Designing a nanobody against a Thermoplasmata FeoA domain protein

The target was a FeoA domain protein from Thermoplasmata, with this sequence: MQSTTAASADRGIPISLAKAGECGTVVRITGDAGTRKFLTDLGFTVGAQVQAVTDVKGSKILAVRGSRIAVDSRMASKIYFRPE

The starting nanobody, numbered sequentially along its chain, was: QVQLVESGGGLVQAGGSLRLSCAASGRTLSILTVGWFRQAQGKEREFVATIILVDGSTYYTNSVKGRFTISRDDATNTVYLQMNSLKPEDTAIYYCAASPVFREDGPGQPGVYHYWGQGTQVTVSS

The predicted pose of the binder on its target:
Amino acid sequence: MQSTTAASADRGIPISLAKAGECGTVVRITGDAGTRKFLTDLGFTVGAQVQAVTDVKGSKILAVRGSRIAVDSRMASKIYFRPE
Amino acid sequence: QVQLVESGGGLVQAGGSLRLSCAASGRTLSILTVGWFRQAQGKEREFVATIILVDGSTYYTNSVKGRFTISRDDATNTVYLQMNSLKPEDTAIYYCAASPVFREDGPGQPGVYHYWGQGTQVTVSS
């Protein structure tokens, strides 16, 4: 598990590290401009409530803005959230 | 990055069959979804079919159900679209598209797909 030190809490952690059921708030999207736009258009915007619902075959099922979205681990690593 | 190359397009008479191929290269392990879209002259790009690589689930637009089959070969990183009982209305440029995500409420939305091929022409003569 990634340690949640005070510095890490300010920047959030990648949602790829979230445990099933964890909820939180998106705090940062990383990656190139195209990737950031792509994820933002899907609803992963700063301040959005998000839940890591479960894992399926190495992908994460995420709930955001009333939709469920499956993402692979690489994309999940670009979404930073602050766990509740 | 992912590169997609379509092949298998061409001219065929109505009632005939074609099989399109979409070969993926590059960072292909990040791809969760592969779909086919088509664009007829003067029309918007429309959804045809998609396959979810993690579990094999498939989705089709209504006008192709029963005639088209999407499938995959993981050994060669290739997705196929078998098109049977072709009609002149199927004439279009067919695009392969791929995404590192799957959105449960809209697998047919072009905005879900991050990578696109350059397209292959399918022409069905009457």

All structures and outcomes here were computed, so each verdict reflects a modelled interface and not a laboratory measurement.

The first design carried the swap P100N, which was predicted to be damaging. Pro100, in the binder's CDR3 loop, had rested against Phe38 and Met75 on the target's helices while forming a backbone-to-backbone hydrogen bond with target Asp72. With asparagine there, the complex could not be modelled reliably. A polar amide is a poor partner for these hydrophobic side chains, and losing the proline ring may also have loosened the loop.

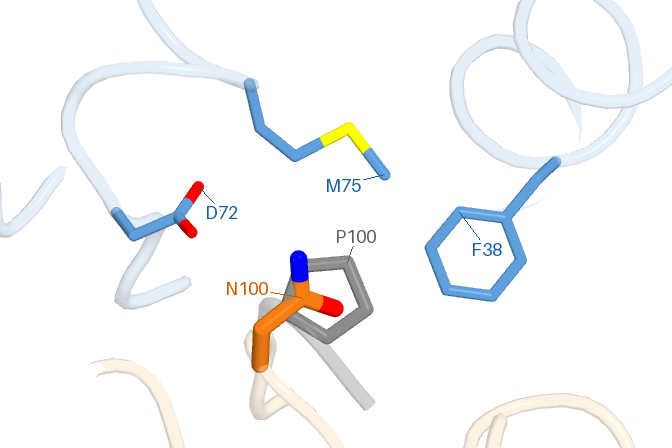
P100N is shown beside target Phe38, Asp72 and Met75, with the old side chain in gray, the new one in orange and the target's residues in blue. Dashes in these pictures mark polar contacts in a single prediction; the text follows the consensus of the predictions, so the two can differ.

F102L, two positions along CDR3, was also predicted to be damaging. Binder Phe102 had paired its backbone with that of Ala70 in a target strand, and the leucine variant had no dependable binding pose. Leucine can make the same backbone hydrogen bond, so that contact does not explain the loss. The aromatic ring may have helped to support the loop itself.

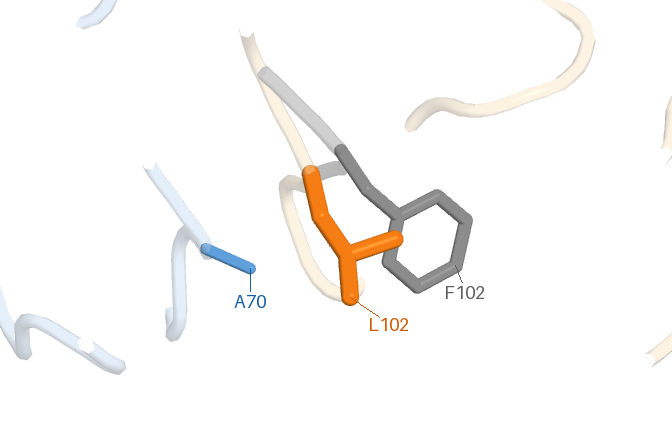
F102L is shown near target Ala70, with the variant laid onto the earlier design's pose.

The conservative CDR3 swap D105N was predicted to be damaging. Binder Asp105 had formed a hydrogen bond with Ser67 in a target strand, whereas the asparagine variant could not be placed with confidence. The two side chains are nearly the same size, which suggests that the charge mattered: a carboxylate generally accepts a hydrogen bond more strongly than an amide does.

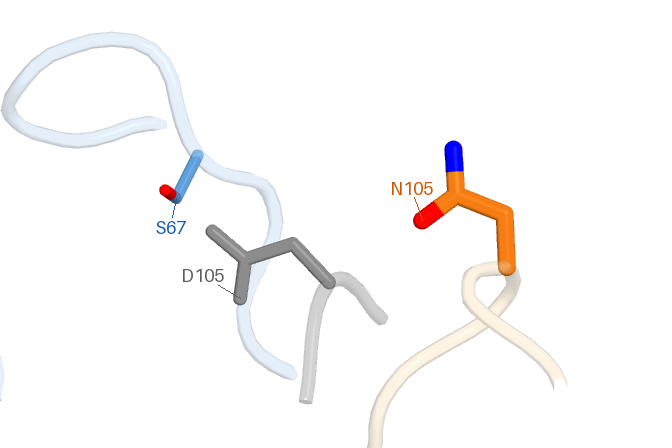
D105N is shown near target Ser67, with the variant laid onto the earlier design's pose.

Back at binder position 100, P100I was predicted to be damaging. Proline's contacts with target Phe38, Met75 and Asp72 gave way to an uncertain pose. Since isoleucine is hydrophobic, a nonpolar side chain alone did not appear sufficient, and proline's compact shape or restricted backbone probably counted as well.

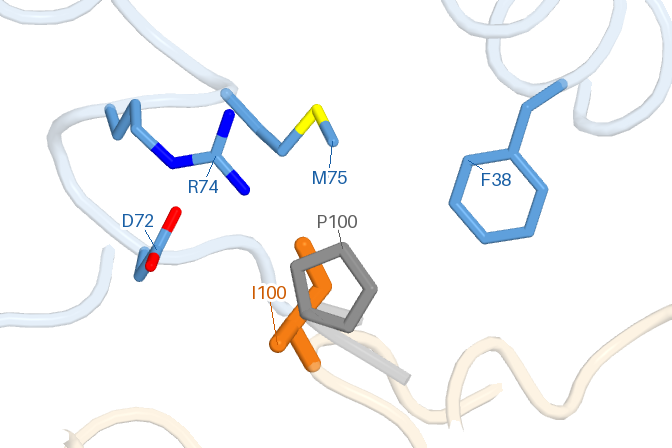
P100I is shown with target Phe38, Asp72, Arg74 and Met75.

In CDR2, the swap D55V was predicted to be damaging. Binder Asp55 had only grazed target Lys57, yet the valine variant yielded no reliable complex. So light a contact explains little, although aspartate may have offered some attraction to the lysine or stabilized the turn of its own loop. The starting design remained the current lead.

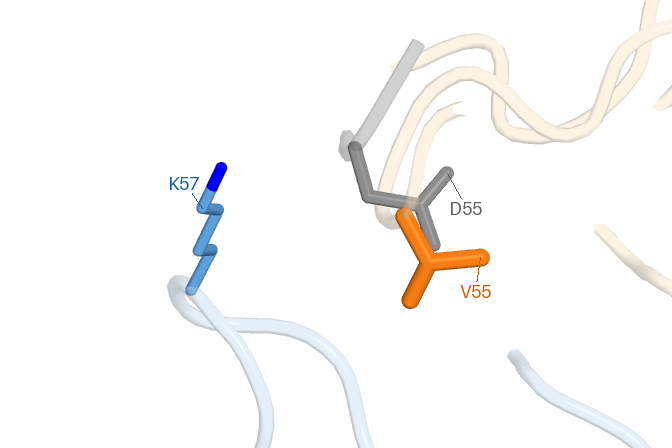
D55V is shown next to target Lys57.

The next design introduced G111Y in CDR3, and it was predicted to be advantageous. Binder Gly111, having no side chain, had made only glancing contact with target Phe38. Tyrosine lay against Asp41 and Leu42 on the target helix, where its ring could plausibly cover the leucine while its hydroxyl suited the polar surroundings.

Some contacts disappeared elsewhere. Binder Arg27 left target Arg74, Val54 lost its backbone hydrogen bond to target Lys57, and Arg103 stopped packing against target Leu42. The first of these may have cost little, since it had brought two positive charges together. The G111Y design became the current lead.

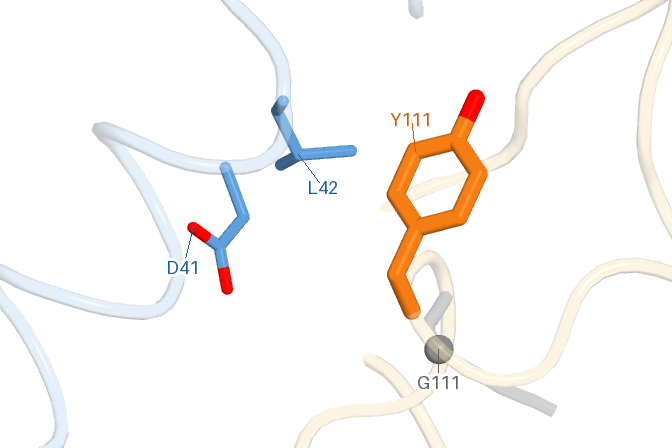
G111Y is shown against target Asp41 and Leu42.

On this new background, Y113D was predicted to be severely damaging. Binder Tyr113 in CDR3 had merely brushed target Phe38, but with aspartate no trustworthy pose emerged. The lost contact seems too small to account for this. The swap may have removed a ring that braced the loop, and it also introduced a charge near a hydrophobic surface.

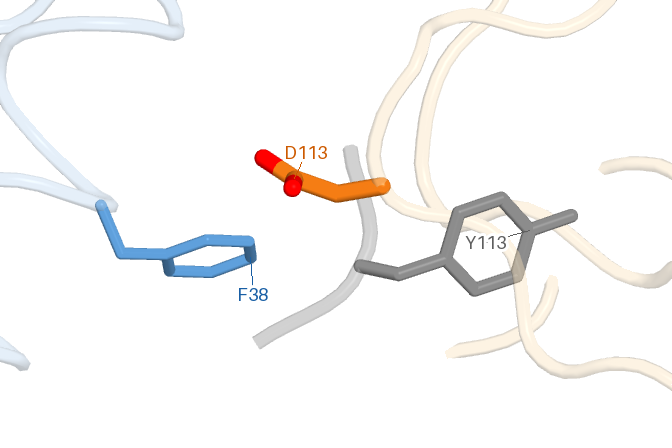
Y113D is shown near target Phe38.

The neighbouring swap V112W was likewise predicted to be highly damaging. Binder Val112 had sat just within reach of target Phe38 and Leu42, and the tryptophan variant could not be positioned reliably. A light contact does not guarantee spare room, and the bulky indole may have crowded either the target helix or the binder's own loop.

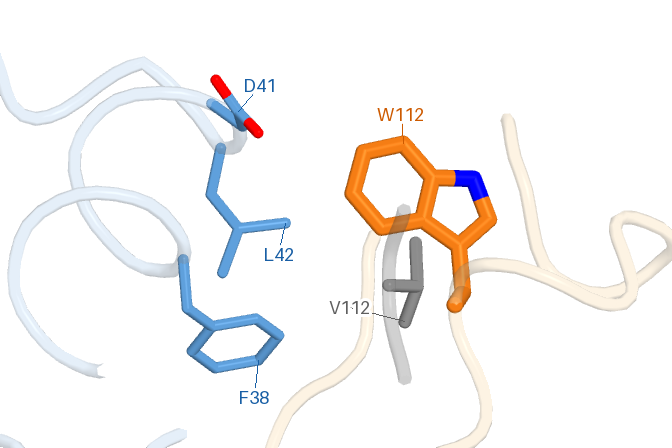
V112W is shown with target Phe38, Asp41 and Leu42.

A design with P100L was predicted to be damaging relative to the current lead, and it adopted a different pose. Binder Leu100 still leaned on target Phe38, but it lacked proline's contact with Met75, and its backbone paired with target Ala70 instead of Asp72. This shift along the strand suggests that proline helped to hold CDR3 in register.

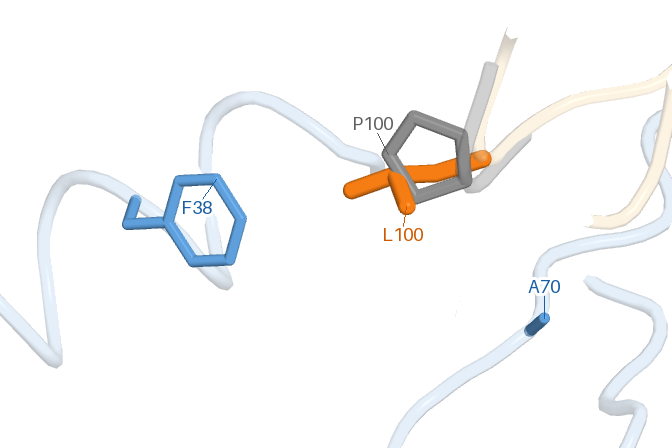
P100L is shown with target Phe38 and Ala70, with the old binder laid onto the new pose.

Near the end of CDR3, H114F was predicted to be advantageous. Binder His114 had packed against target Phe38 alone, whereas phenylalanine kept that contact and also reached Thr35 and Met75. A fully nonpolar ring probably suited this largely hydrophobic helical patch better than the polar imidazole did. In CDR1, binder Ser30 also gained a backbone hydrogen bond to target Asp72. This design, carrying G111Y+H114F, became the current lead.

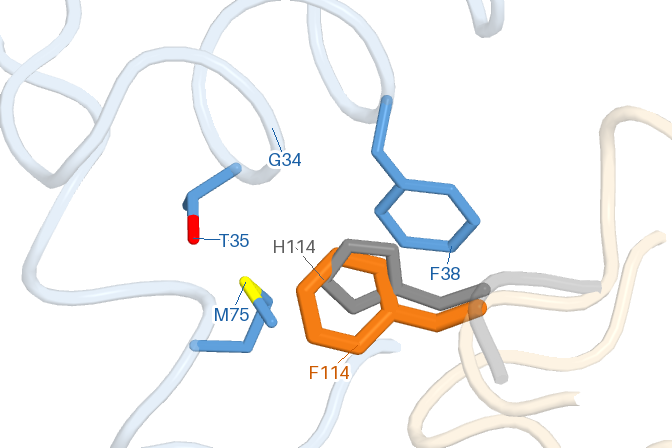
H114F is shown among target Gly34, Thr35, Phe38 and Met75.

The swap S99L was predicted to be strongly damaging. Binder Ser99, immediately before the CDR3 proline, had been in only marginal contact with target Phe38, and the leucine variant had no credible pose. Serine's contact does not explain a loss of this size. The base of the loop may simply have lacked space for a larger side chain.

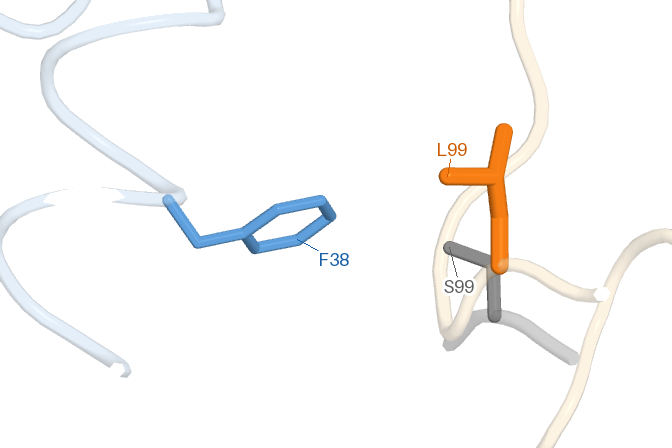
S99L is shown near target Phe38.

For P100G, the predicted effect was severely damaging. Proline had continued to touch target Phe38 and Met75 and to pair with the Asp72 backbone, while glycine left the complex poorly defined. Glycine offers no side chain for packing and gives the backbone much more freedom. Together with the asparagine, isoleucine and leucine designs, this suggested that the position needed both the fit and the rigidity of proline.

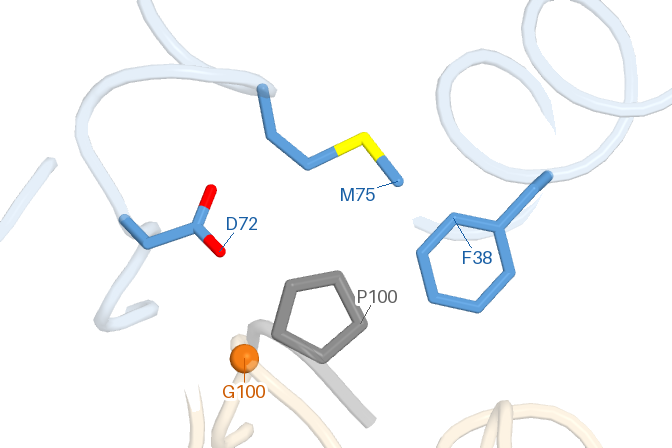
P100G is shown with target Phe38, Asp72 and Met75.

At binder position 112, V112F was predicted to be damaging. In the current lead, Val112 packed against target Leu42, and phenylalanine did the same without finding a new partner. The contacts therefore do not explain the decline, although the tryptophan design had also hinted that a large ring fitted poorly here.

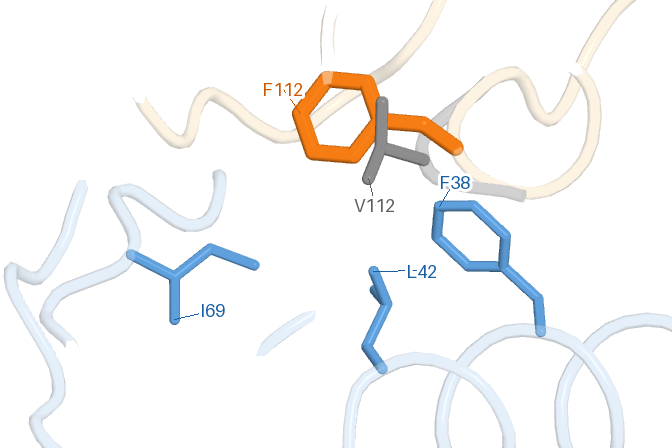
V112F is shown with target Phe38, Leu42 and Ile69.

In CDR1, L32Y was predicted to be highly damaging. Binder Leu32 had nestled against Ala70 and Val71 of the target strand, and with tyrosine the binder's placement became uncertain. An aliphatic side chain matches these small nonpolar residues, whereas the longer, rigid phenol may have been too large for the space.

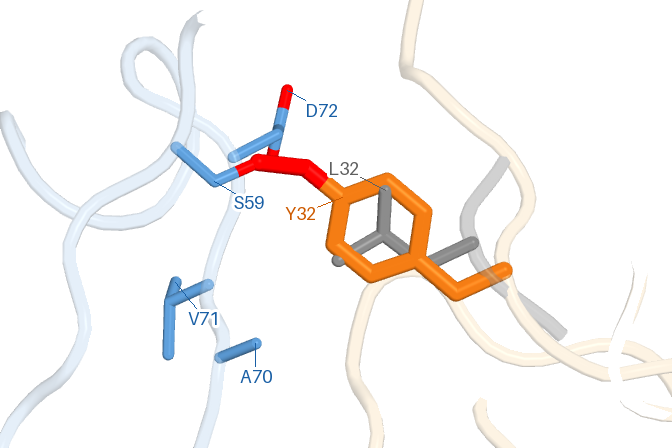
L32Y is shown with target Ser59, Ala70, Val71 and Asp72.

The swap V112S was predicted to be damaging. Where binder Val112 had packed against target Leu42, serine only skimmed Leu42 and Phe38. The smaller, polar side chain probably left this hydrophobic surface less well covered. With tryptophan, phenylalanine and serine all faring worse, the position appeared to favor a nonpolar residue of modest size.

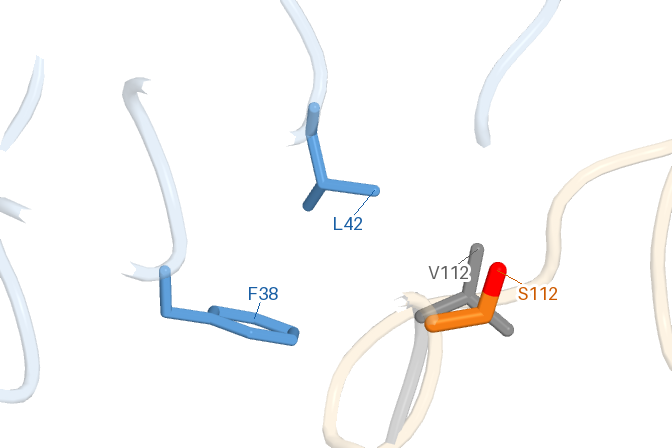
V112S is shown beside target Phe38 and Leu42.

Back in CDR1, L32I was predicted to be tolerated, leaving the design about level with the current lead. Binder Ile32 lay against target Asp72 in place of leucine's partners Ala70 and Val71, and binder Ser30 lost both its packing and its backbone hydrogen bond with Asp72. Unlike tyrosine, an aliphatic residue of leucine's size could apparently be accommodated through a local rearrangement. The swap brought no clear gain, and Leu32 was kept.

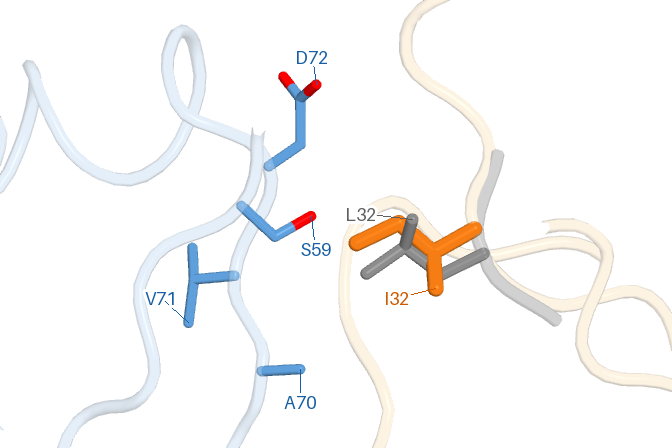
L32I is shown with target Ser59, Ala70, Val71 and Asp72.

The CDR3 swap R103K was predicted to be advantageous. Binder Arg103 had packed against target Ile69 and formed hydrogen bonds with Ser67 and the backbone of Leu42. Lysine kept only the packing against Ile69, so the contacts do not explain the improvement. Its slimmer side chain may have fitted more easily between helix and strand while preserving the positive charge. The design with R103K+G111Y+H114F became the current lead.

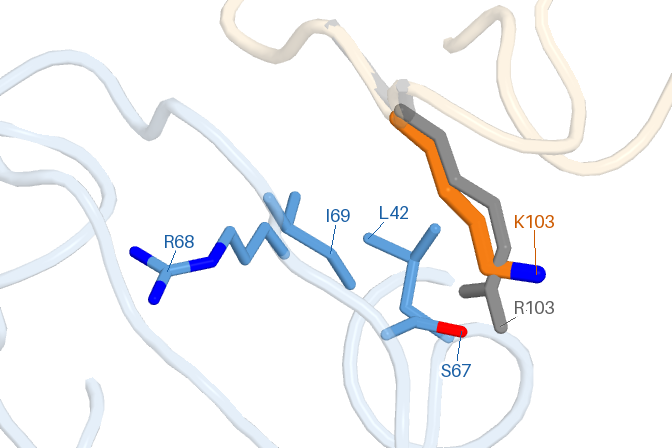
R103K is shown with target Leu42, Ser67, Arg68 and Ile69.

At the same position, K103L was predicted to be strongly damaging. Binder Leu103 packed against target Ile69 just as lysine had, so this contact was evidently not enough. Both arginine and lysine offer a long, flexible chain with a positive tip, and the shorter, branched, neutral leucine may have failed to supply the necessary reach or charge. Lys103 was retained.

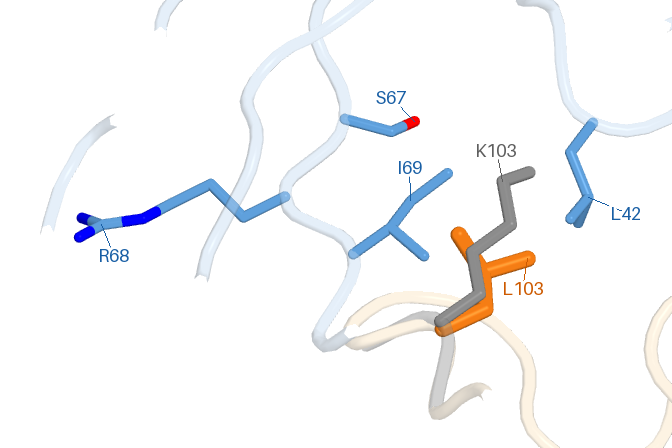
K103L is shown with target Leu42, Ser67, Arg68 and Ile69.

The best design overall thus carried R103K+G111Y+H114F. It was predicted to be far better than the starting nanobody, and its interface was modelled with confidence.

Its sequence was: QVQLVESGGGLVQAGGSLRLSCAASGRTLSILTVGWFRQAQGKEREFVATIILVDGSTYYTNSVKGRFTISRDDATNTVYLQMNSLKPEDTAIYYCAASPVFKEDGPGQPYVYFYWGQGTQVTVSS

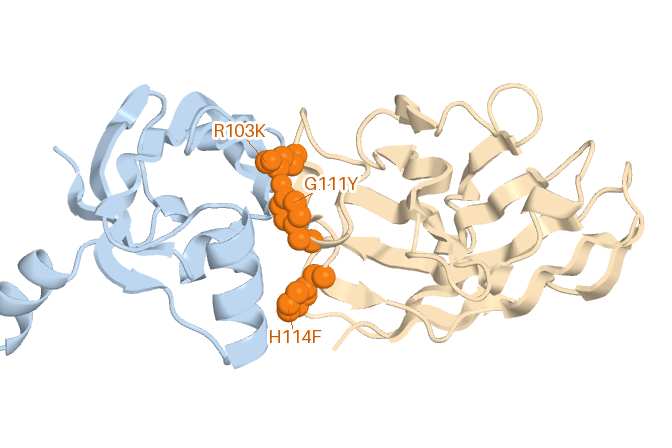
The whole final complex is shown with the target in pale blue, the binder in pale orange and the side chains that differ from the start as orange spheres.

Taken together, the predictions favored a binder whose CDR3 paired with a target strand while covering the adjacent helical surface. The backbones of binder Pro100, Phe102 and Glu104 bonded to those of target Asp72, Ala70 and Arg68, respectively, and binder Asp105 added a hydrogen bond to target Ser67. Proline was preferred at position 100, phenylalanine over leucine at 102, and aspartate over asparagine at 105. At position 103, against target Ile69, a long basic side chain was favored, with lysine ahead of arginine.

The target's hydrophobic surface appeared to call for nonpolar side chains of well-matched size. Binder Val101, which was never varied, lay against target Phe38, Leu42, Ile69 and Val71. Aromatic rings were favored at binder position 111, where tyrosine met target Asp41 and Leu42, and at 114, where phenylalanine met target Thr35, Phe38 and Met75. Smaller aliphatic residues suited the other sites: valine at 112, and leucine or isoleucine at 32. Nearby in CDR1, binder Leu29 and Ser30 met target Arg74 and Asp72, respectively.

The predictions argued against replacing binder Pro100, adding bulk at positions 32, 99 or 112, putting serine at 112, or exchanging the basic residue at 103 for leucine. They also favored keeping binder Asp55 and Tyr113, whose light contact with the target was a poor guide to the predicted cost of changing them.